Side-chain replacements in a minibinder against a MerR family regulator

The target is a MerR family transcriptional regulator from Burkholderiales.

Target sequence: MSTHFYTPPDVLEAQALSLEELARACRMDSHWVIERVSTGILQCDAGCDAQNLSAHTSWRFSTHTVIRARRIADLERIFDADPQLAALTADLMEEVRQLRKQIKA

Starting binder sequence: MREERRDEREEEIERRLLRFFRKFRAFKEALRRHRRNGGSNSKFSRLFRKFAEALKKKPDEGDLEEILEVAEDFIEVLFELFRLLREEEKESS

All structures and binding effects described here come from computation, and none has been measured.

(1) The F79L mutant is predicted to bind the target less avidly than the starting design, which remains the template, meaning the best design so far. In helix 3, binder F79 lies against target L75, F79 and M93. Leucine is also hydrophobic but may cover this patch less fully. The mutant cannot be placed reliably on the target, so its own contacts are unknown.

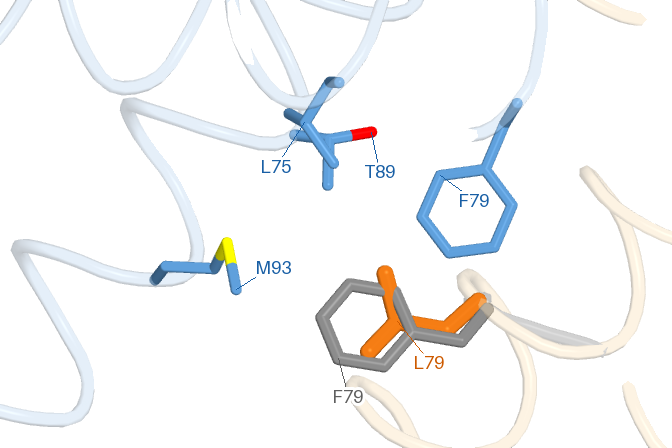
F79L beside target L75, F79, T89 and M93, with the old side chain in gray, the new one in orange and target residues in blue. Only one of the repeated predictions is pictured each time, with dashes for its possible hydrogen bonds; the text counts only contacts that most of the models share.

(2) For R83E, the model indicates severely impaired binding. Binder R83, in helix 3, rests on the ring of target F79. Glutamate shortens the side chain and reverses its charge, either of which could matter, but there is no dependable bound structure to show a cause. The template is unchanged.

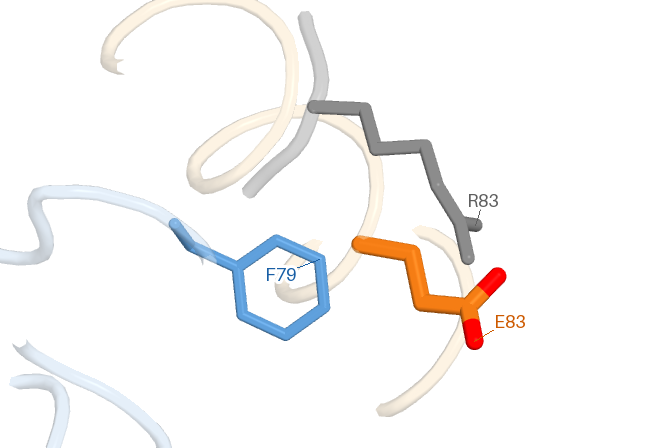
R83E near target F79, with the mutant overlaid on the template's pose.

(3) With L78I, R83E and R86K swapped into helix 3, the design ends up a much stronger predicted binder and becomes the template. All three positions keep their partners: I78 touches target T89, E83 and K86 lie against target F79, and K86 hydrogen-bonds to the backbone of target I78. Elsewhere, binder F27 gains contact with target L92, and binder E65 forms a salt bridge with target K104. The binder may seat itself better, although no single replacement can be credited. The penalty for R83E alone evidently depends on its neighbors.

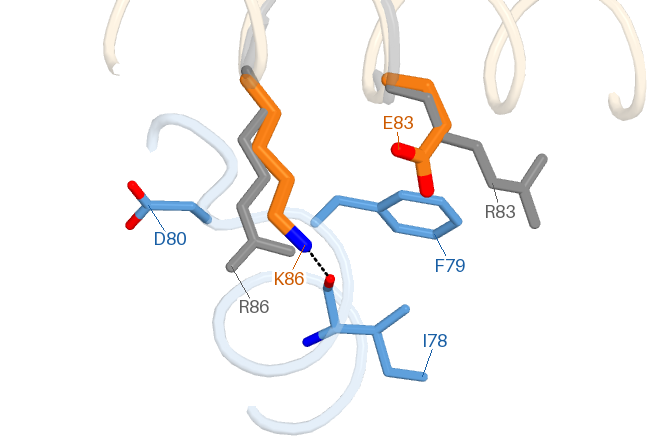
R86K and R83E with target I78, F79 and D80.

(4) Together, N41R, F79L and F82L seem to diminish predicted affinity sharply, and they are not retained. Binder position 41 sits in a loop and has no persistent target contact with either side chain. In helix 3, L79 loses target M93 and L82 loses target A81, suggesting that two leucines cover less surface than two phenylalanines. Binder I13 also loses target I103, while binder A26 gains target L88. The contribution of each replacement is unresolved.

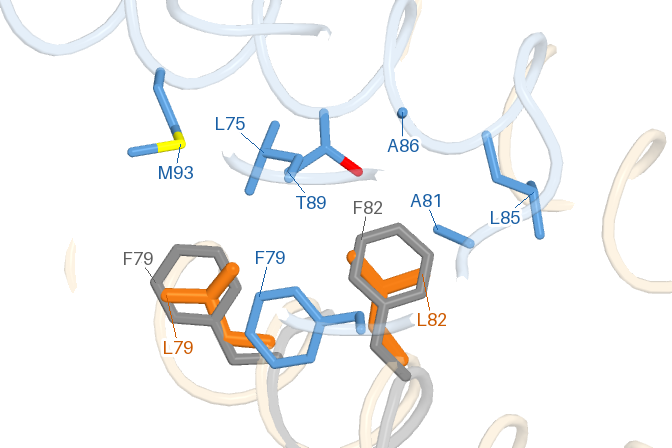
F82L and F79L among target L75, F79, A81, L85, T89 and M93.

(5) Examined alone on the current template, F79L is predicted to do essentially nothing to binding and is not adopted. Leucine keeps target F79 but gives up target M93, and the contacts of binder F27 with target L92 and binder E65 with target K104 disappear. These losses do not explain why a replacement that is unfavorable in mutant 1 is tolerated here. F79L by itself cannot account for the large decline in mutant 4.

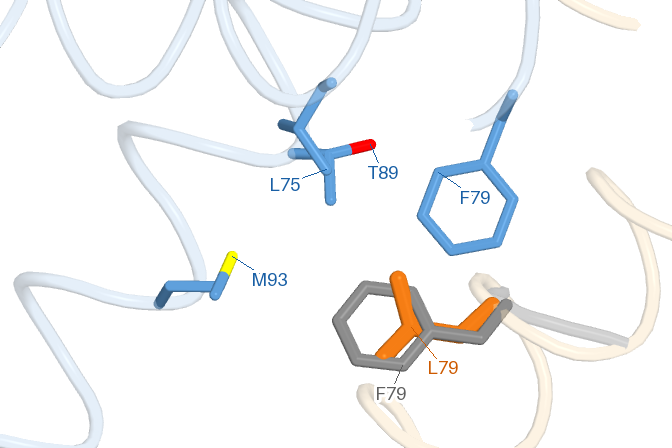
F79L with target L75, F79, T89 and M93.

(6) The R16K mutant's engagement with the target is expected to fade markedly. Binder R16, in helix 1, forms a salt bridge with target E95 and lies along target Q98 and L99. Lysine keeps the charge but loses the bridge and only grazes target Q98, L99 and Q102. Binder I13 and L68 also lose target I103 and L99, respectively. The site appears to need the reach and broad guanidinium group of arginine, which stays in the template.

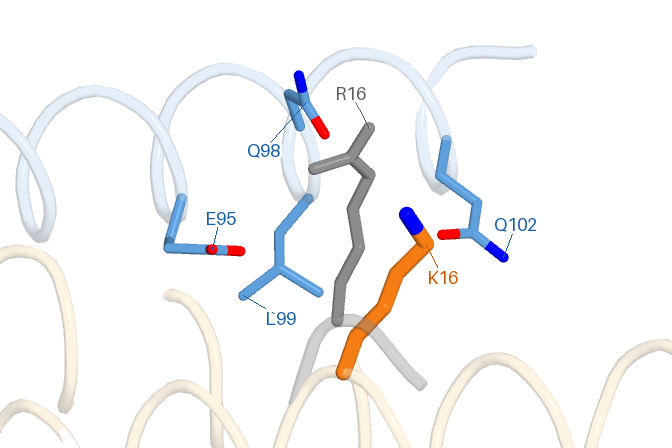
R16K with target E95, Q98, L99 and Q102.

(7) The L85Q mutant is predicted to bind far less avidly than the template and is set aside. Binder L85, in helix 3, makes no sustained contact with the target, and the mutant has no well-defined binding mode, so contacts do not explain the result. A polar amide here might disturb the binder's own packing.

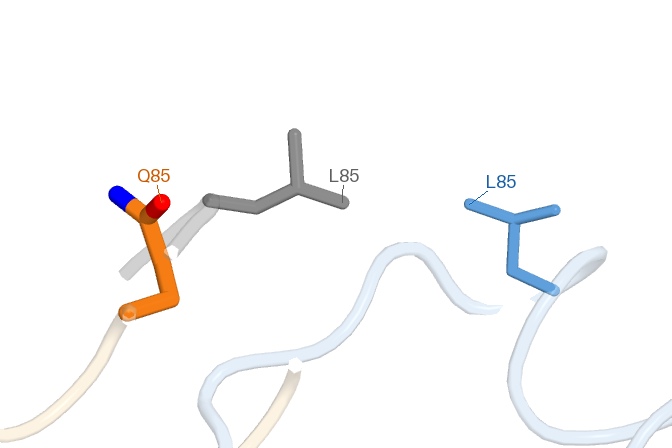
Binder L85Q near target L85, with the mutant superimposed on the template's pose.

(8) Modelling of L68D gives greatly impaired binding. Binder L68, in helix 3, nestles against target L99, R100 and I103. Aspartate might seem a match for the arginine, but it would put a short, charged group beside two hydrophobic side chains, probably at a high cost in lost hydration. No reliable complex emerges, and leucine is kept.

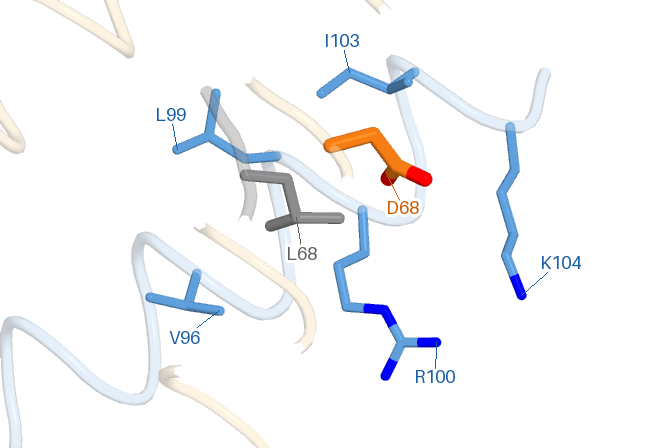
L68D with target V96, L99, R100, I103 and K104.

(9) Introducing L31P, A71D and E83K yields a much weaker predicted binder, and none is carried forward. In the template, L31 of helix 1 contacts target L85, while in helix 3, A71 brushes target V96 and E83 meets target F79. The mutant's placement is uncertain. Proline could break helix 1 and aspartate could bring charge into a nonpolar region, but neither effect can be separated from the charge reversal at binder position 83.

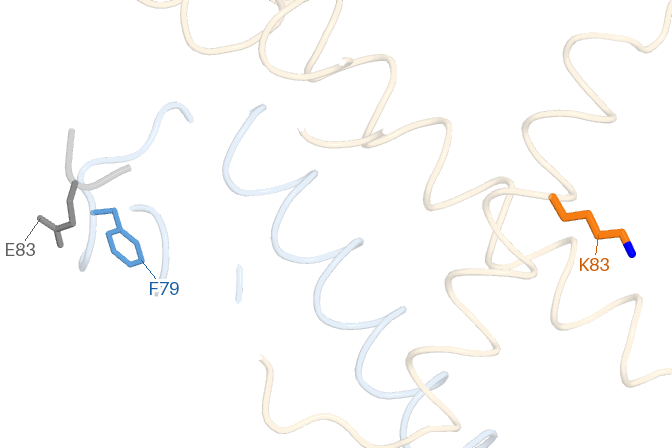
E83K near target F79, with the mutant overlaid on the template's pose.

(10) I13K appears to diminish computed affinity greatly, so the template stands. Binder I13, in helix 1, fits against target Q102 and I103, near the end of the target's last helix. The mutant has no trustworthy bound structure. A flexible, charged lysine is presumably a poor substitute for a compact hydrophobic group facing an isoleucine.

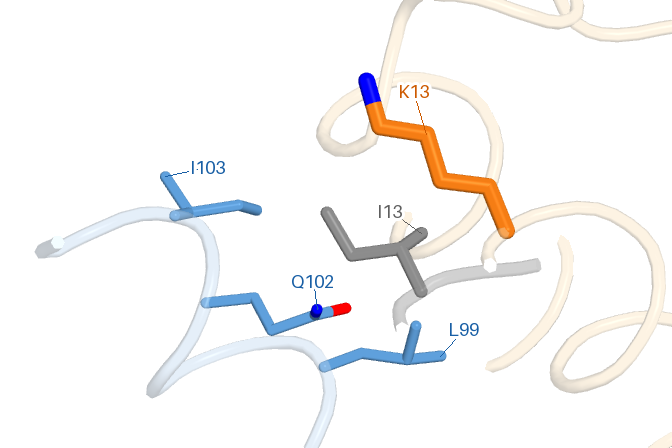
I13K with target L99, Q102 and I103.

(11) For F24L, the prediction is enhanced binding, and this mutant becomes the template. Binder F24, in helix 1, only skims target L92, whereas leucine settles against it. The smaller, branched side chain may fit this space better than a flat ring. The gain comes despite loss of the salt bridge between binder E65 and target K104, suggesting that this pair is dispensable.

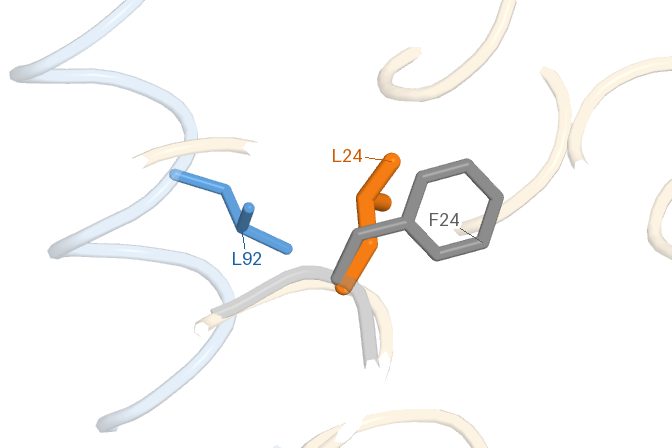
F24L beside target L92.

(12) With H34Y, R36G and F82L, predicted engagement with the target remains about steady, and the template is retained. In helix 1, Y34 keeps the contacts of H34 with target D82 and L85 but lacks its hydrogen bond to D82. Binder loop position 36 has no lasting target contact before or after. Binder L82 keeps target F79, L85 and T89 but loses A81, while binder F79 gains target T89. Leucine is thus tolerated at position 82, at least in this combination, where binder F79 is intact.

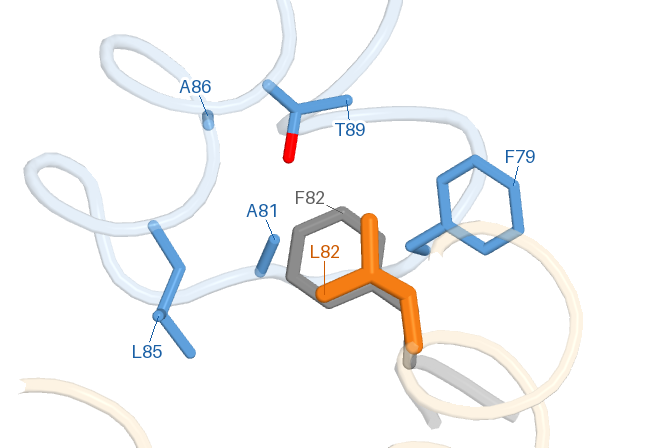
F82L with target F79, A81, L85, A86 and T89.

(13) The mutant carrying I13L, R16Y and F82E is expected to bind much less avidly than the template and is discarded. Its position on the target is unresolved. Tyrosine cannot reproduce the salt bridge from binder R16 to target E95, and glutamate puts a charge where binder F82 meets the largely nonpolar target F79, A81, L85 and T89. I13L more subtly reshapes the side chain facing target Q102 and I103. Any of the three may contribute.

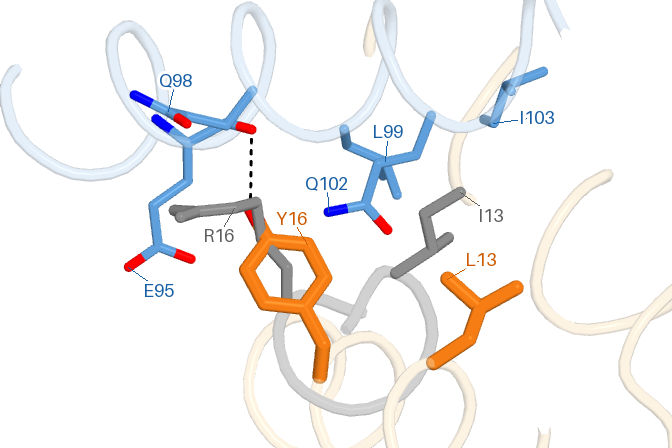
R16Y and I13L with target E95, Q98, L99, Q102 and I103.

(14) The model reports essentially unaltered binding for E89K. Binder E89, late in helix 3, has no stable target contact in the template. Lysine adds both a salt bridge to target D80 and a hydrogen bond to its backbone. At the edge of the interface, competition from water may cancel the benefit of these interactions. The replacement is not kept.

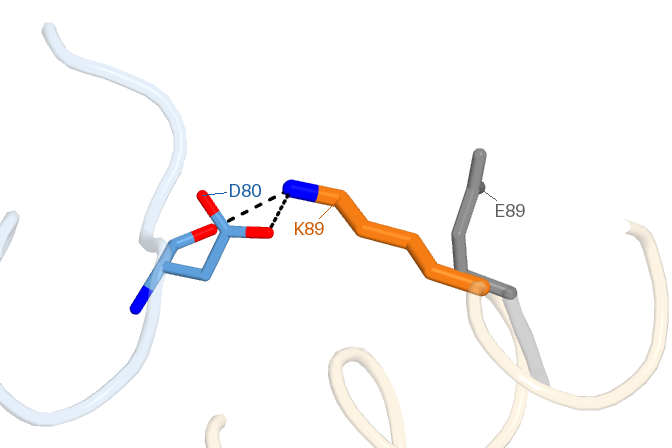
E89K beside target D80.

(15) Swapping in F20L, L24E and E72K leaves a far weaker binder in the prediction, and the template is unchanged. In helix 1, binder F20 spans target L92, E95 and V96, and binder L24 adjoins target L92. In helix 3, binder E72 forms a salt bridge with target R100. No credible complex is obtained, but plausible causes include reduced hydrophobic coverage, a carboxylate beside target L92 and repulsion between lysine and target R100.

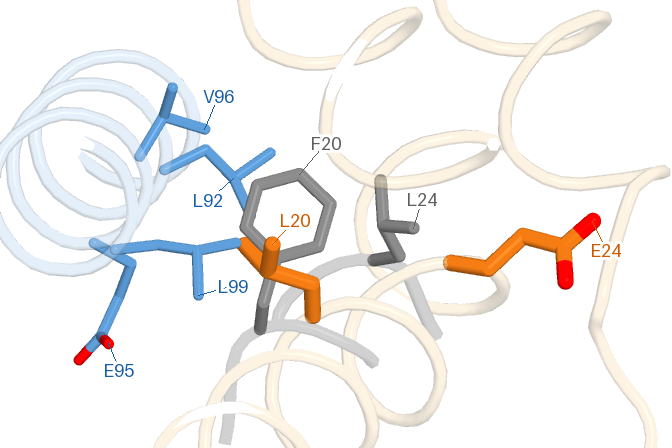
F20L and L24E with target L92, E95, V96 and L99.

(16) L24V seems to leave predicted affinity intact. Valine still reaches target L92 from helix 1, although binder H34 loses its contact with target L85. Together with mutant 11, this suggests that position 24 suits a modest aliphatic side chain without demanding one exact shape. The template keeps leucine.

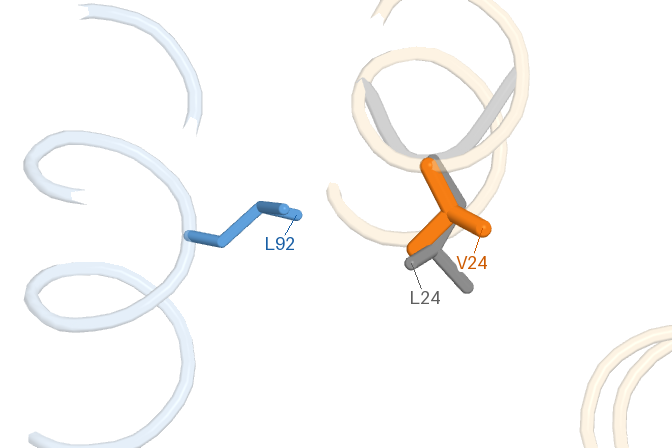
L24V beside target L92.

(17) For L85I, the prediction is no appreciable effect on binding, and the replacement is not adopted. In this template, binder L85 of helix 3 makes only glancing contact with target L85, and isoleucine makes none consistently. The contrast with L85Q, made on an earlier template, suggests that hydrophobic character matters here, perhaps to support the binder's fold.

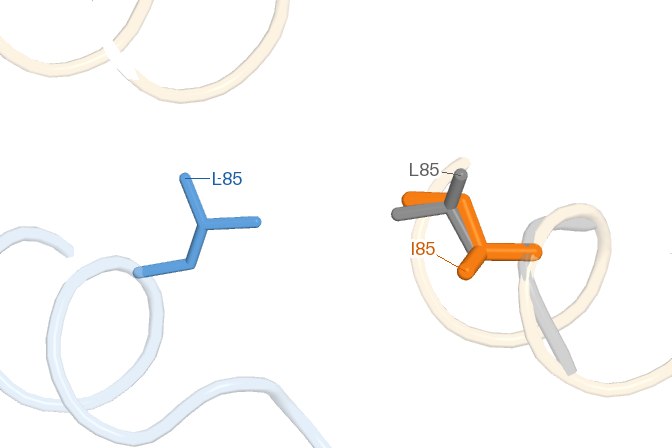
Binder L85I near target L85.

(18) The F82W mutant's modelled engagement with the target fades sharply, and phenylalanine stays. Binder F82, in helix 3, sits among target F79, A81, L85 and T89. The larger indole of tryptophan may overfill this site, which would fit the tolerance of the smaller leucine in mutant 12. The bound arrangement is too uncertain to confirm a clash.

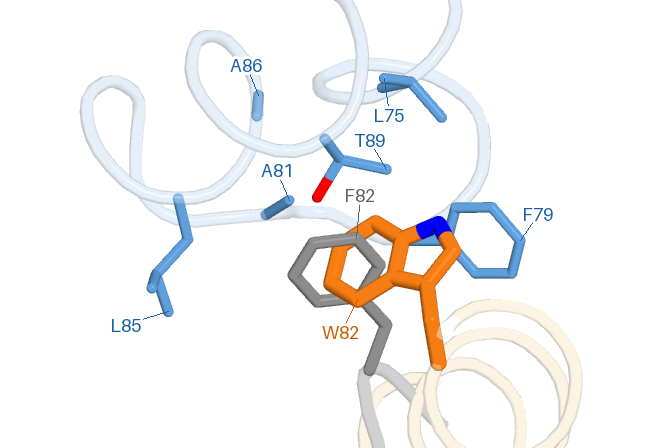
F82W among target L75, F79, A81, L85, A86 and T89, with the mutant superimposed on the template's pose.

The best design overall is mutant 11, which carries F24L, L78I, R83E and R86K. It is predicted to bind far better than the starting design, and its interface is modelled with confidence.

Final binder sequence: MREERRDEREEEIERRLLRFFRKLRAFKEALRRHRRNGGSNSKFSRLFRKFAEALKKKPDEGDLEEILEVAEDFIEVIFELFELLKEEEKESS

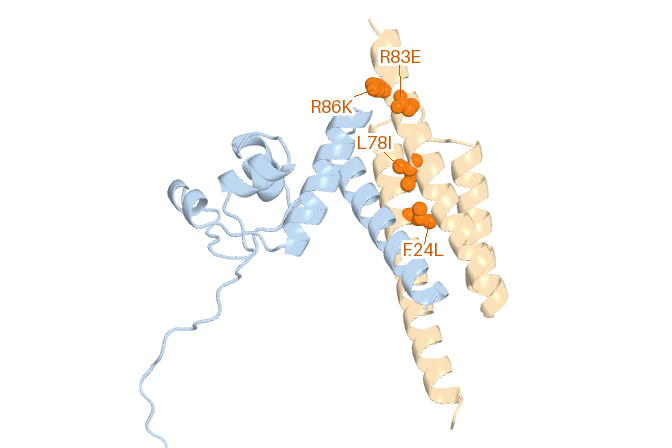
The final complex, with the target in pale blue, the binder in pale orange and the side chains that differ from the start as orange spheres.

The predictions favor a binder whose helices 1 and 3 cover the target's hydrophobic surface from L75 to I103. Binder I13 and L68 should stay nonpolar near target I103, while binder L17, F20, F27, L31 and I75 line the stretch from target L85 to L99, although these five are not tested individually. Binder position 24 does best with leucine or valine against target L92. Phenylalanine is the safest choice at binder positions 79 and 82, where leucine is tolerated only in some backgrounds, and binder position 85 favors leucine or isoleucine despite scant target contact.

Among polar residues, the predictions most clearly favor arginine at binder position 16, paired with target E95. The final design also has salt bridges from binder R19, K23 and E72 to target E95, D91 and R100, respectively, whereas an added bridge to target D80 brings no predicted gain. Binder I78, E83 and K86 are best carried as a set. The changes to avoid are charge at binder positions 13 and 68, lysine at 16, tryptophan at 82, glutamine at 85 and R83E on its own. Proline in helix 1 and acidic residues at binder positions 24, 71 and 82 also look unfavorable, though that evidence comes only from combined replacements.